The target is an integrase from Scalindua, possibly a single domain of it.

Target sequence: MYANIDDFVEDLNKLKKEYLPNSELETVYKRTDKVSIRITISSSIFIDVYANIENNRYDLSLIKDNQRVFGYDNLESWHYHPLNKQDDHIEIDEPSFNKIFNELTNLIHIL

Starting antibody Fv, numbered sequentially along each chain: VH: EVQLVESGGNLVQPGGSLRLSCEVSGFTFSNYYMSWVRQAPGQGLEWLSIISYRGSAYYAESVKDRFTISRPDSKNTLYLQMNSLRAEDTGTYFCARVTLSLPYGMDVWGQGTTVTVSS VL: DIQMTQSPSSLSASVGDRVTITCQASQDNDNPVNWYQQKPGKAPKLLIYGDDNRYTGVSSKFSGSGSGTHFTLTISSLQPEDIATYYCQQADEYSSSFGGGTKVEIK

Here is the predicted structure of the unmutated complex.
């Protein structure tokens, strides 16, 4: 949970540097309480990150060939979308973003 | 190829009802928000409704309480149920795919279906 | 609801002219602004998203800018294929509103 969008962006940059040092991070847009960020792994593999601090909303999606193939979000509740079952919503307790990035990195290696 | 195909537009009398459908193909429907937008003849675009991939729905004030958006889990189809139709509901109705990472950009549109509300 | 006031409602310009279309939000716009092109009888197409990012395949003659309540779409060199109506849109996950549109013609 973040009370400040700048703190979220700072932590995201640290995680990107730790887990995905060879990727490029681009801010798509940023406002006082909202941000959309794309982390580019390759020409066909991205991580799309959305945060709205005012509404406590987060979405981290692994994109391959213009489709989400895995992701974590808290629309209504925290859940993830399994790699081969994107229609599934697996309910979970609030994850740490460190755990999310660790899992995303492992999945990128097998894509 | 990503496609949205609307259907169900018709001529109806004031006070009548219609159900519009939007069949999707070429992408994983459950990954996207979806929206309905209308355009009266010779007029601009008017946003009507949005639905999340988990089914949470929101509406423009002009259609709240008369229109219902839905996306049954077992189908690749978006619906718009329109009740208590009025002359000002006449227009072309588009469904659109909403992409969160193009921050709520409507990146794919159907070609529209025409609704005429007339006596 | 945030109102988007788009101006001008129509314009006529010569081939090669630089064209600027503006949208004003009724209150500070904490939401992204997107721009669409609609040719007669066709569905709209996304041009610009997140204030100033070109959608895939969109010509570099189109550019977006803006902040606060004031946003613009610029066509750097108007050509006959750019005859269309252009719309701005502000949006979040709960709602959206479009500007009234700007019809662009060649004189």
């Amino acid at each position: 949970m973040y009370a400040n969008i700048d703190d979220f962006v700072e932590d995201l940059n640290k995680l990107k540097k730790e887990y995905l040092p060879n990727s490029e991070l681009e801010t798509v847009y940023k406002r006082t309480d909202k941000v959309s960020i794309r982390i580019t792994i390759s020409s066909s593999i991205f991580i799309d990150v959305y945060a709205n601090i005012e509404n406590n909303r987060y979405d981290l999606s692994l994109i391959k060939d213009n489709q989400r193939v895995f992701g974590y979000d808290n629309l209504e509740s925290w859940h993830y979308h399994p790699l081969n079952k994107q229609d599934d919503h697996i309910e979970i307790d609030e994850p740490s973003f460190n755990k999310i990035f660790n899992e995303l990195t492992n999945l990128i290696h097998i894509l | 190829e990503v496609q949205l195909v609307e259907s169900g537009g018709n001529l109806v009398q004031p006070g009548g009802s219609l159900r519009l459908s939007c069949e999707v193909s070429g992408f994983t429907f459950s990954n996207y928000y979806m929206s309905w937008v209308r355009q009266a003849p010779g007029q601009g675009l008017e946003w009507l409704s949005i639905i999340s991939y988990r089914g949470s729905a929101y509406y423009a004030e002009s259609v709240k309480d008369r229109f219902t958006i839905s996306r049954p889990d077992s189908k690749n189809t978006l619906y718009l149920q329109m009740n208590s139709l009025r002359a000002e509901d006449t227009g072309t109705y588009f469904c659109a795919r909403v992409t969160l990472s193009l921050p709520y950009g409507m990146d794919v549109w159907g070609q529209g279906t025409t609704v005429t509300v007339s006596s | 609801d945030i109102q988007m006031t788009q101006s001008p409602s129509s314009l006529s310009a010569s081939v090669g002219d630089r064209v600027t279309i503006t949208c004003q939000a009724s209150q500070d716009n904490d939401n992204p602004v997107n721009w669409y092109q609609q040719k007669p009888g066709k569905a709209p197409k996304l041009l610009i998203y997140g204030d100033d990012n070109r959608y895939t395949g969109v010509s570099s003659k189109f550019s977006g800018s803006g902040s606060g309540t004031h946003f613009t779409l610029t066509i750097s060199s108007l050509q006959p294929e750019d005859i269309a109506t252009y719309y701005c849109q502000q949006a979040d996950e709960y709602s959206s509103s479009f500007g009234g549109g700007t019809k662009v013609e060649i004189k």

Every structure here is computed, and every binding outcome is a prediction rather than a measurement.

## Candidate 1

With heavy Y33R + heavy P103A + light V33L + light Y49K in place, predicted binding is far weaker than for the starting sequence, which remains the working design. The variant cannot be placed reliably on the target. Originally, heavy Y33 hydrogen-bonds to target R57, while heavy P103 and light Y49 rest against target V28. Putting arginine near R57 may cause repulsion, but no change is tested alone.

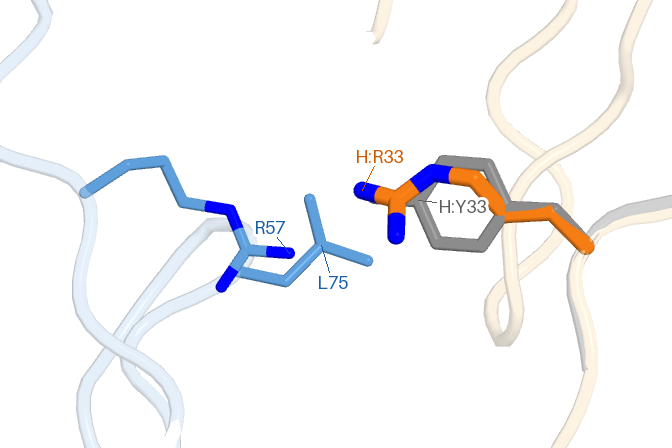
Heavy Y33R near target R57 and L75, laid onto the earlier pose, with the old side chain gray, the new one orange and target residues blue. Here and below, any dashes link polar atoms that lie close in one sampled model; the text goes by what most predictions agree on, which may be fewer bonds.

## Candidate 2

Heavy L100I is a predicted gain for binding and is carried forward. In CDR-H3, isoleucine lies against target Y50 and D59 just as leucine does. Elsewhere, the light D30 backbone gains a hydrogen bond to target K34, and light N29 loses its bond to target R31. These contacts do not explain the gain.

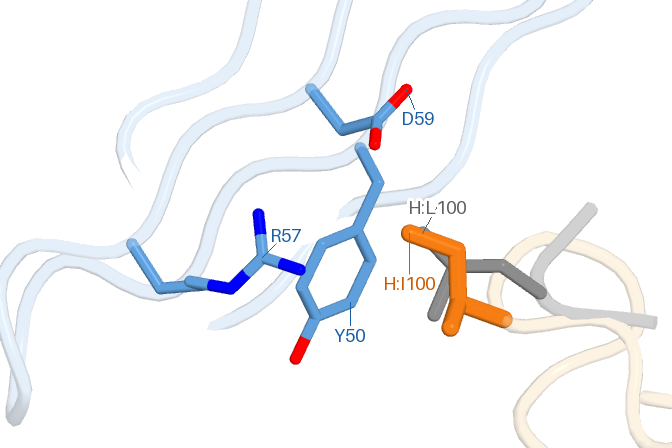
Heavy L100I with target Y50, R57 and D59.

## Candidate 3

Here heavy N31Q + heavy R54M + heavy I100V lowers predicted binding and is dropped. In CDR-H2, methionine still touches target L75, E76 and H79, but cannot reproduce arginine's salt bridges to E76 and E91 or its hydrogen bonds. That is a plausible cost, although heavy V100 also loses target D59 and heavy Q31 bonds differently to target R68.

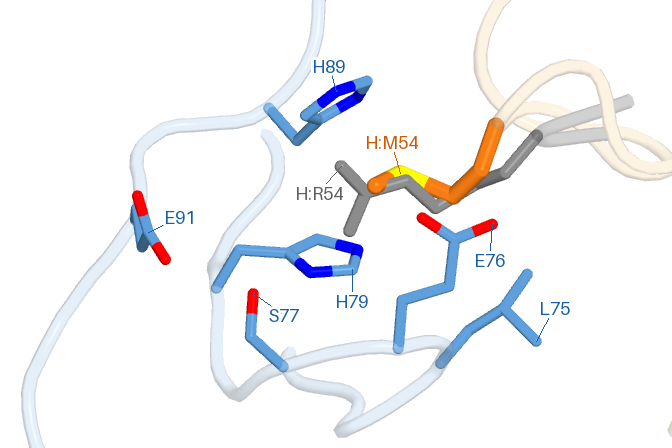
Heavy R54M among target L75, E76, H79 and E91.

## Candidate 4

The predicted affinity of the heavy Y33L + heavy Y53V + light D30S variant comes out far behind the working design. Heavy L33 loses target R57 and L75, and heavy V53 gives up D73 and L75, only grazing H89. Light S30 loses the bonds to the target T32 and D33 backbone. The smaller side chains probably cannot span these gaps.

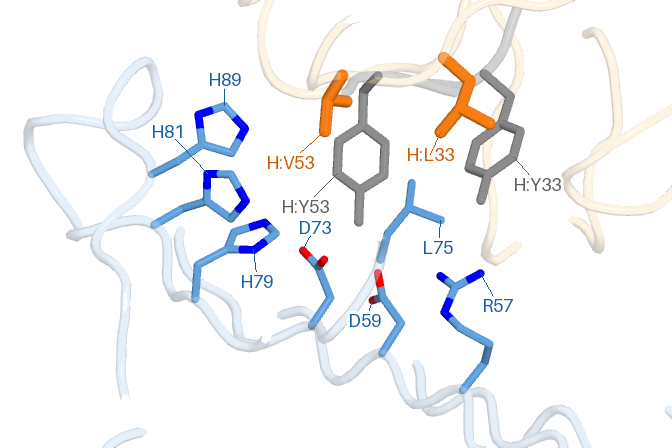
Heavy Y53V and Y33L with target R57, D73, L75 and H89.

## Candidate 5

The light P32V mutation compromises predicted affinity and is set aside. In CDR-L1, valine keeps proline's contact with target Y29 and adds R31. Despite new hydrogen bonds elsewhere, light N31 loses its bond to target K34, heavy N31 loses one to R68, and heavy Y104 leaves Y50. The cost may come from a shifted fit in this background.

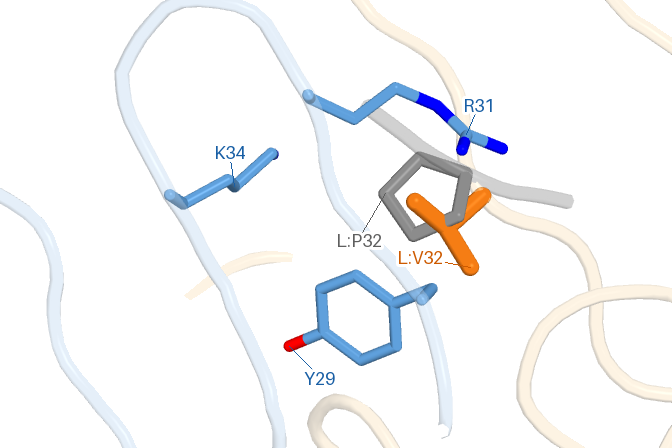
Light P32V beside target Y29, R31 and K34.

## Candidate 6

As long as light N53L is included, this design is expected to badly underperform the working design. The CDR-L2 asparagine hydrogen-bonds to the backbone of target V28, which a leucine side chain cannot do. The bond may matter in this background, but the variant has no dependable modelled arrangement to confirm that.

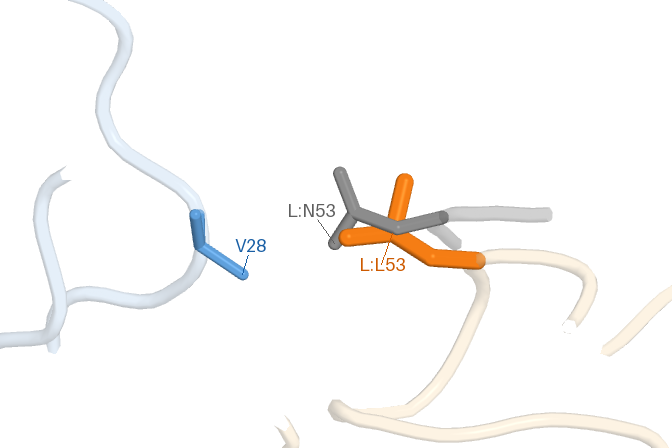
Light N53L next to target V28.

## Candidate 7

With heavy S30P + heavy I100M + heavy S101T + light E93D in place, predicted binding is far weaker than for the working design. Heavy P30 loses serine's hydrogen bonds to target Q86 and D87. The shorter light D93 trades a salt bridge with target R57 for hydrogen bonds to Y50, N52 and N55. Heavy M100 moves to target R68 while heavy T101 takes over Y50 and D59, suggesting a displaced CDR-H3.

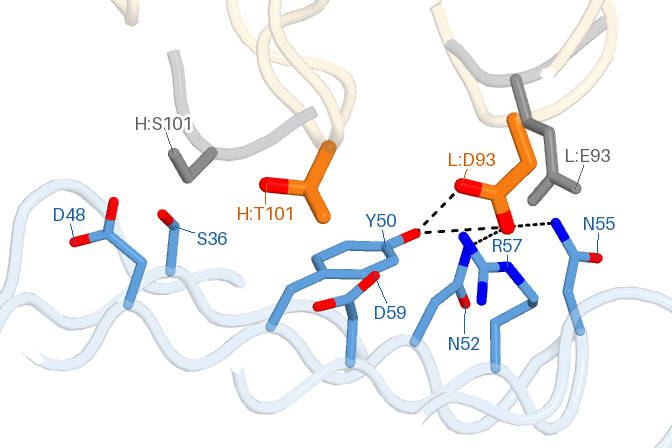
Light E93D and heavy S101T with target Y50, N52, N55, R57 and D59.

## Candidate 8

Heavy N31E + heavy S52G + heavy I100K + heavy S101T is a large predicted loss for binding, and no trustworthy complex emerges. Lysine puts a charge where isoleucine meets target Y50 and D59, and glycine may loosen CDR-H2 near target L75. Neither explanation can be separated from the other changes.

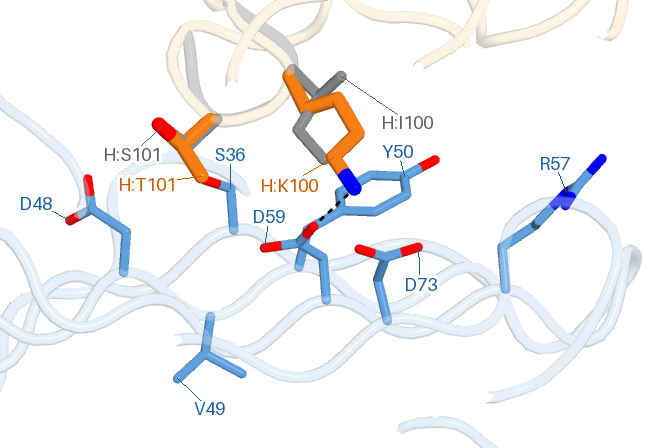
Heavy I100K and S101T near target D48, Y50, R57 and D59.

## Candidate 9

Here heavy N31E + heavy T99R + heavy L102H + light D52S raises predicted binding and becomes the working design. In CDR-H1, glutamate replaces asparagine's hydrogen bonds to target R68 with a salt bridge, and also bonds to H81. Heavy H102 meets target Y50, where leucine had no lasting contact, while heavy I100 shifts from Y50 to R68. Heavy R99 and light S52 make no consistent contact.

The charge pairing is an appealing explanation, but it is not isolated, and N31E also appears in candidate 8.

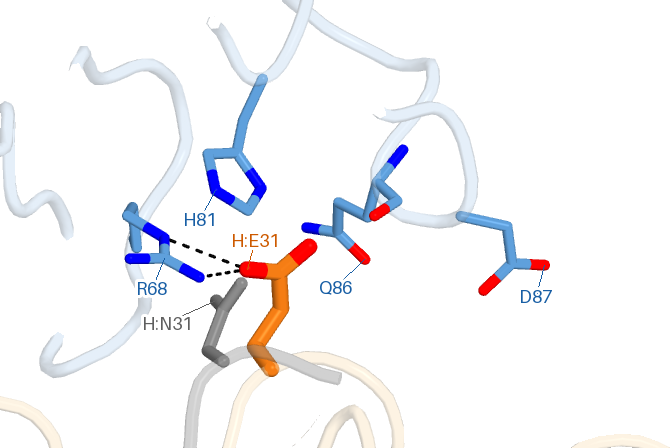
Heavy N31E with target R68, H81, Q86 and D87.

## Candidate 10

The predicted affinity of the heavy S52A + heavy I100T + heavy S101A variant falls far behind the working design. Heavy T100 only brushes target I63, whereas isoleucine sits against both I63 and R68. Heavy A101 lacks the hydroxyl that bonds to target D48, and heavy A52 stays marginal at L75. Weaker CDR-H3 anchoring probably contributes.

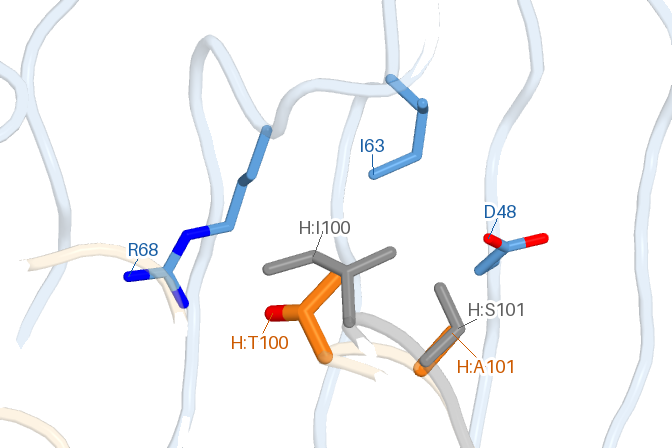
Heavy S101A and I100T with target D48, I63 and R68.

## Candidate 11

The light N29S mutation leaves predicted affinity about level and is not adopted. The residue loses its backbone hydrogen bond to target R31, but neighboring light D30 gains bonds to the target T32 and D33 backbone, which may compensate.

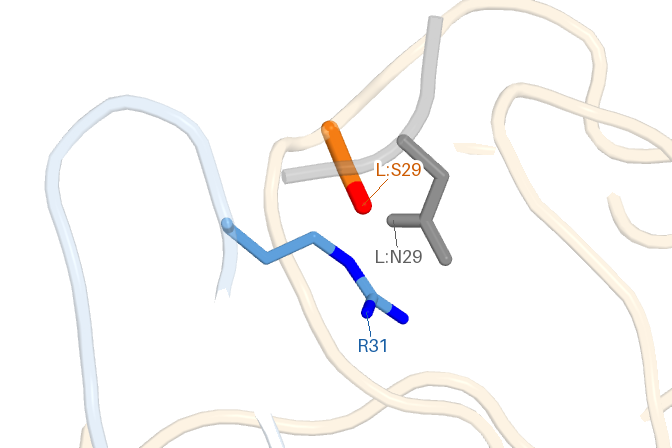
Light N29S near target R31.

## Candidate 12

As long as heavy Y53R + heavy S56F + light N31Y + light P32L is included, the binder is predicted to fall well short of the working design. Heavy R53 forms salt bridges with target D59 and D73, but crowds the positive R68 and abandons L75, H81 and H89. Heavy F56 loses serine's hydrogen bond to target E76, and light Y31 loses the bonds to R31 and K34. Light L32 retains target Y29. The new salt bridges apparently cannot offset the disruption.

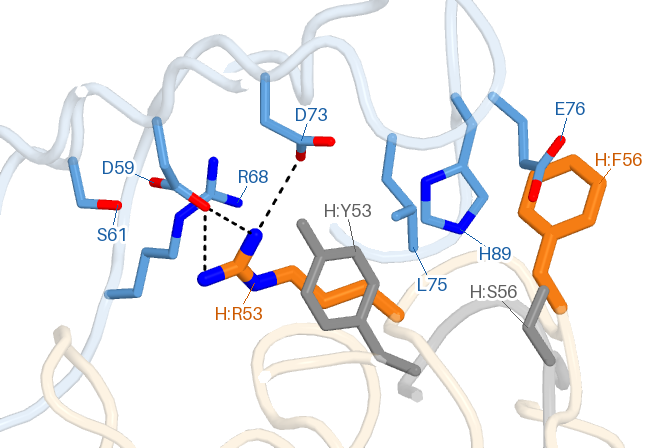
Heavy Y53R and S56F with target D59, R68, D73, L75 and E76.

## Candidate 13

With heavy Y32G + heavy R54N + light P32D in place, predicted binding is much weaker than for the working design, and the binder's placement is uncertain. Glycine removes the side chain bonding to the target N66 backbone, asparagine cannot form arginine's salt bridge with E91, and aspartate brings charge against the Y29 ring. Any of these could contribute.

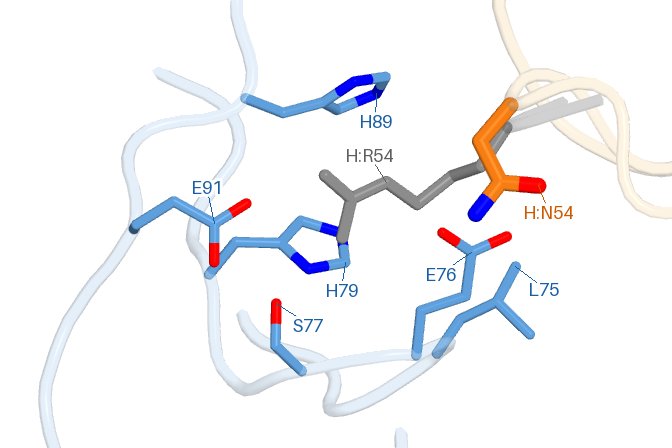
Heavy R54N, laid onto the earlier pose, with target L75, E76, H79 and E91.

## Candidate 14

Heavy E31N + heavy A57T + heavy H102P + light Y94S is a predicted loss for binding. Heavy N31 still hydrogen-bonds to target R68, but the salt bridge and the H81 bond disappear. Light S94 loses target N55, heavy P102 keeps Y50, and heavy T57 stays clear of the target. The result fits a benefit from glutamate at heavy 31 without proving it.

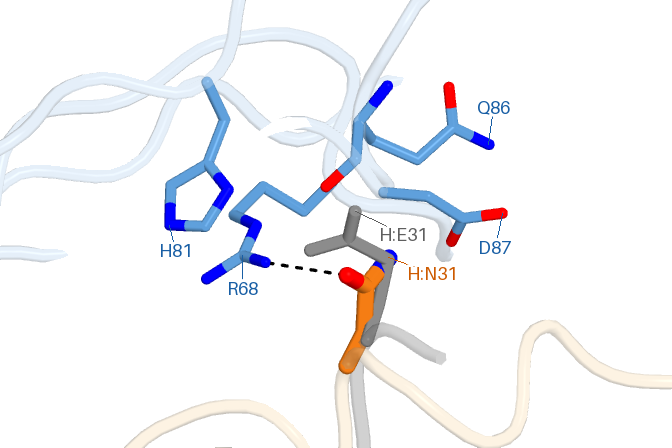
Heavy E31N with target R68, H81, Q86 and D87.

## Candidate 15

Here heavy S52T + light N29L + light V33E + light Y94W keeps predicted binding steady, and the working design stands. Heavy T52 makes fuller contact with target L75, while light W94 gives up tyrosine's hydrogen bond to N55. Light L29 switches its backbone bond from target R31 to K34, and light E33 remains peripheral. Small gains and losses may cancel.

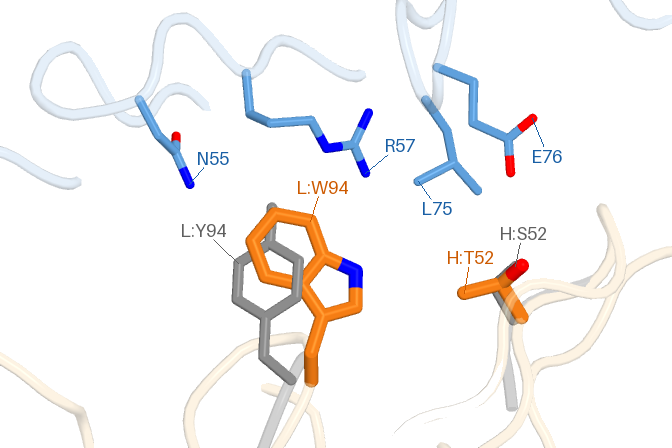
Light Y94W and heavy S52T with target N55, R57 and L75.

## Candidate 16

The predicted affinity of the heavy R54W + heavy P103N + light D30A + light G50S variant trails the working design by a wide margin, with no credible binding geometry. Tryptophan removes the charge paired with target E91, and asparagine puts a polar group against V28 and Y29. Both are plausible costs, but the light-chain changes near target Y29 and R31 may matter too.

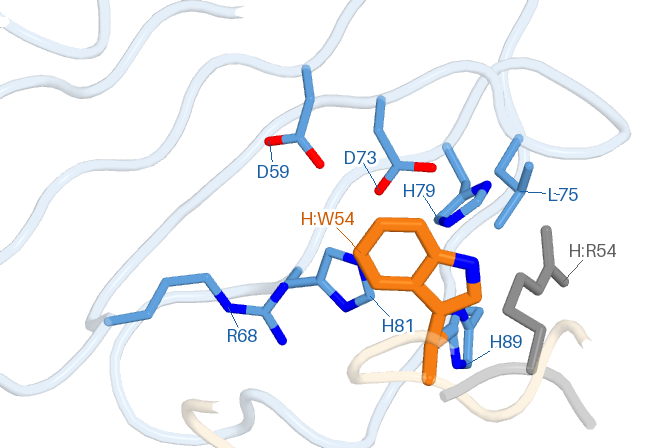
Heavy R54W near target L75, H79, H81 and H89.

## Candidate 17

The heavy Y33F + light P32V + light N53L combination boosts predicted affinity and is kept. Heavy F33 retains target L75, and the hydroxyl it lacks has had no bond to target R57 since candidate 9. Light V32 keeps target Y29, and light L53 exchanges a hydrogen bond to the V28 backbone for nonpolar contact with that residue. Heavy R99 gains a salt bridge with target D48, and heavy Y53 engages H79.

Both light-chain changes are predicted losses when made singly in an earlier background. They may work together on the V28 and Y29 patch or depend on other changes, and none can take sole credit.

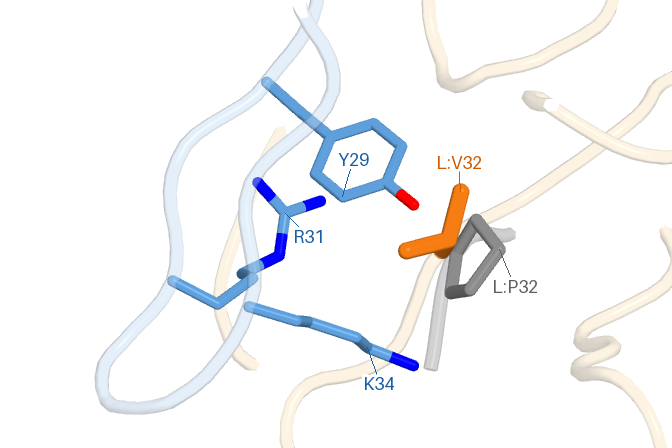
Light P32V with target Y29, R31 and K34.

## The resulting design

Candidate 17 is the best overall, with a confidently modelled interface and predicted binding far stronger than at the start. It carries heavy N31E + Y33F + T99R + L100I + L102H and light P32V + D52S + N53L.

Final sequence: VH: EVQLVESGGNLVQPGGSLRLSCEVSGFTFSEYFMSWVRQAPGQGLEWLSIISYRGSAYYAESVKDRFTISRPDSKNTLYLQMNSLRAEDTGTYFCARVRISHPYGMDVWGQGTTVTVSS VL: DIQMTQSPSSLSASVGDRVTITCQASQDNDNVVNWYQQKPGKAPKLLIYGDSLRYTGVSSKFSGSGSGTHFTLTISSLQPEDIATYYCQQADEYSSSFGGGTKVEIK

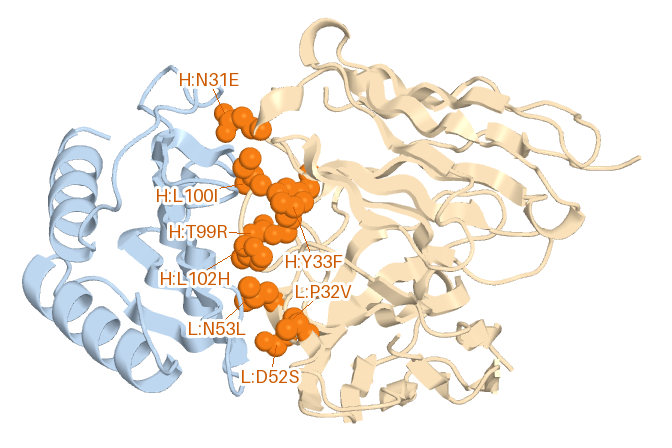
The final complex, with the target pale blue, the binder pale orange and side chains that differ from the start as orange spheres.

## What the target wants

The predictions favor matched charges: heavy E31 at target R68, heavy R54 at E91, heavy R99 at D48, light D51 at R31 and light E93 at R57. They also favor aromatic rings at heavy 33 and 53 around target L75, and small hydroxyl side chains at heavy 56 and 101 for target E76 and D48. In CDR-H3, isoleucine at heavy 100 is the only improvement shown in isolation, and heavy H102 covers target Y50.

At target V28 and Y29, the predictions favor nonpolar contact from heavy P103, light V32 and light L53, with the latter two supported only together in the final background. Light D30 and N31 hold the adjoining target loop through hydrogen bonds, whereas light 29 appears tolerant.

Avoid replacing heavy R54 or Y53, moving heavy 100 to a smaller or charged residue, or putting polar groups against target Y29. These warnings come from combined changes, so they remain inferences. Retest changes as the background evolves, since a predicted loss in one design can be part of a gain in another.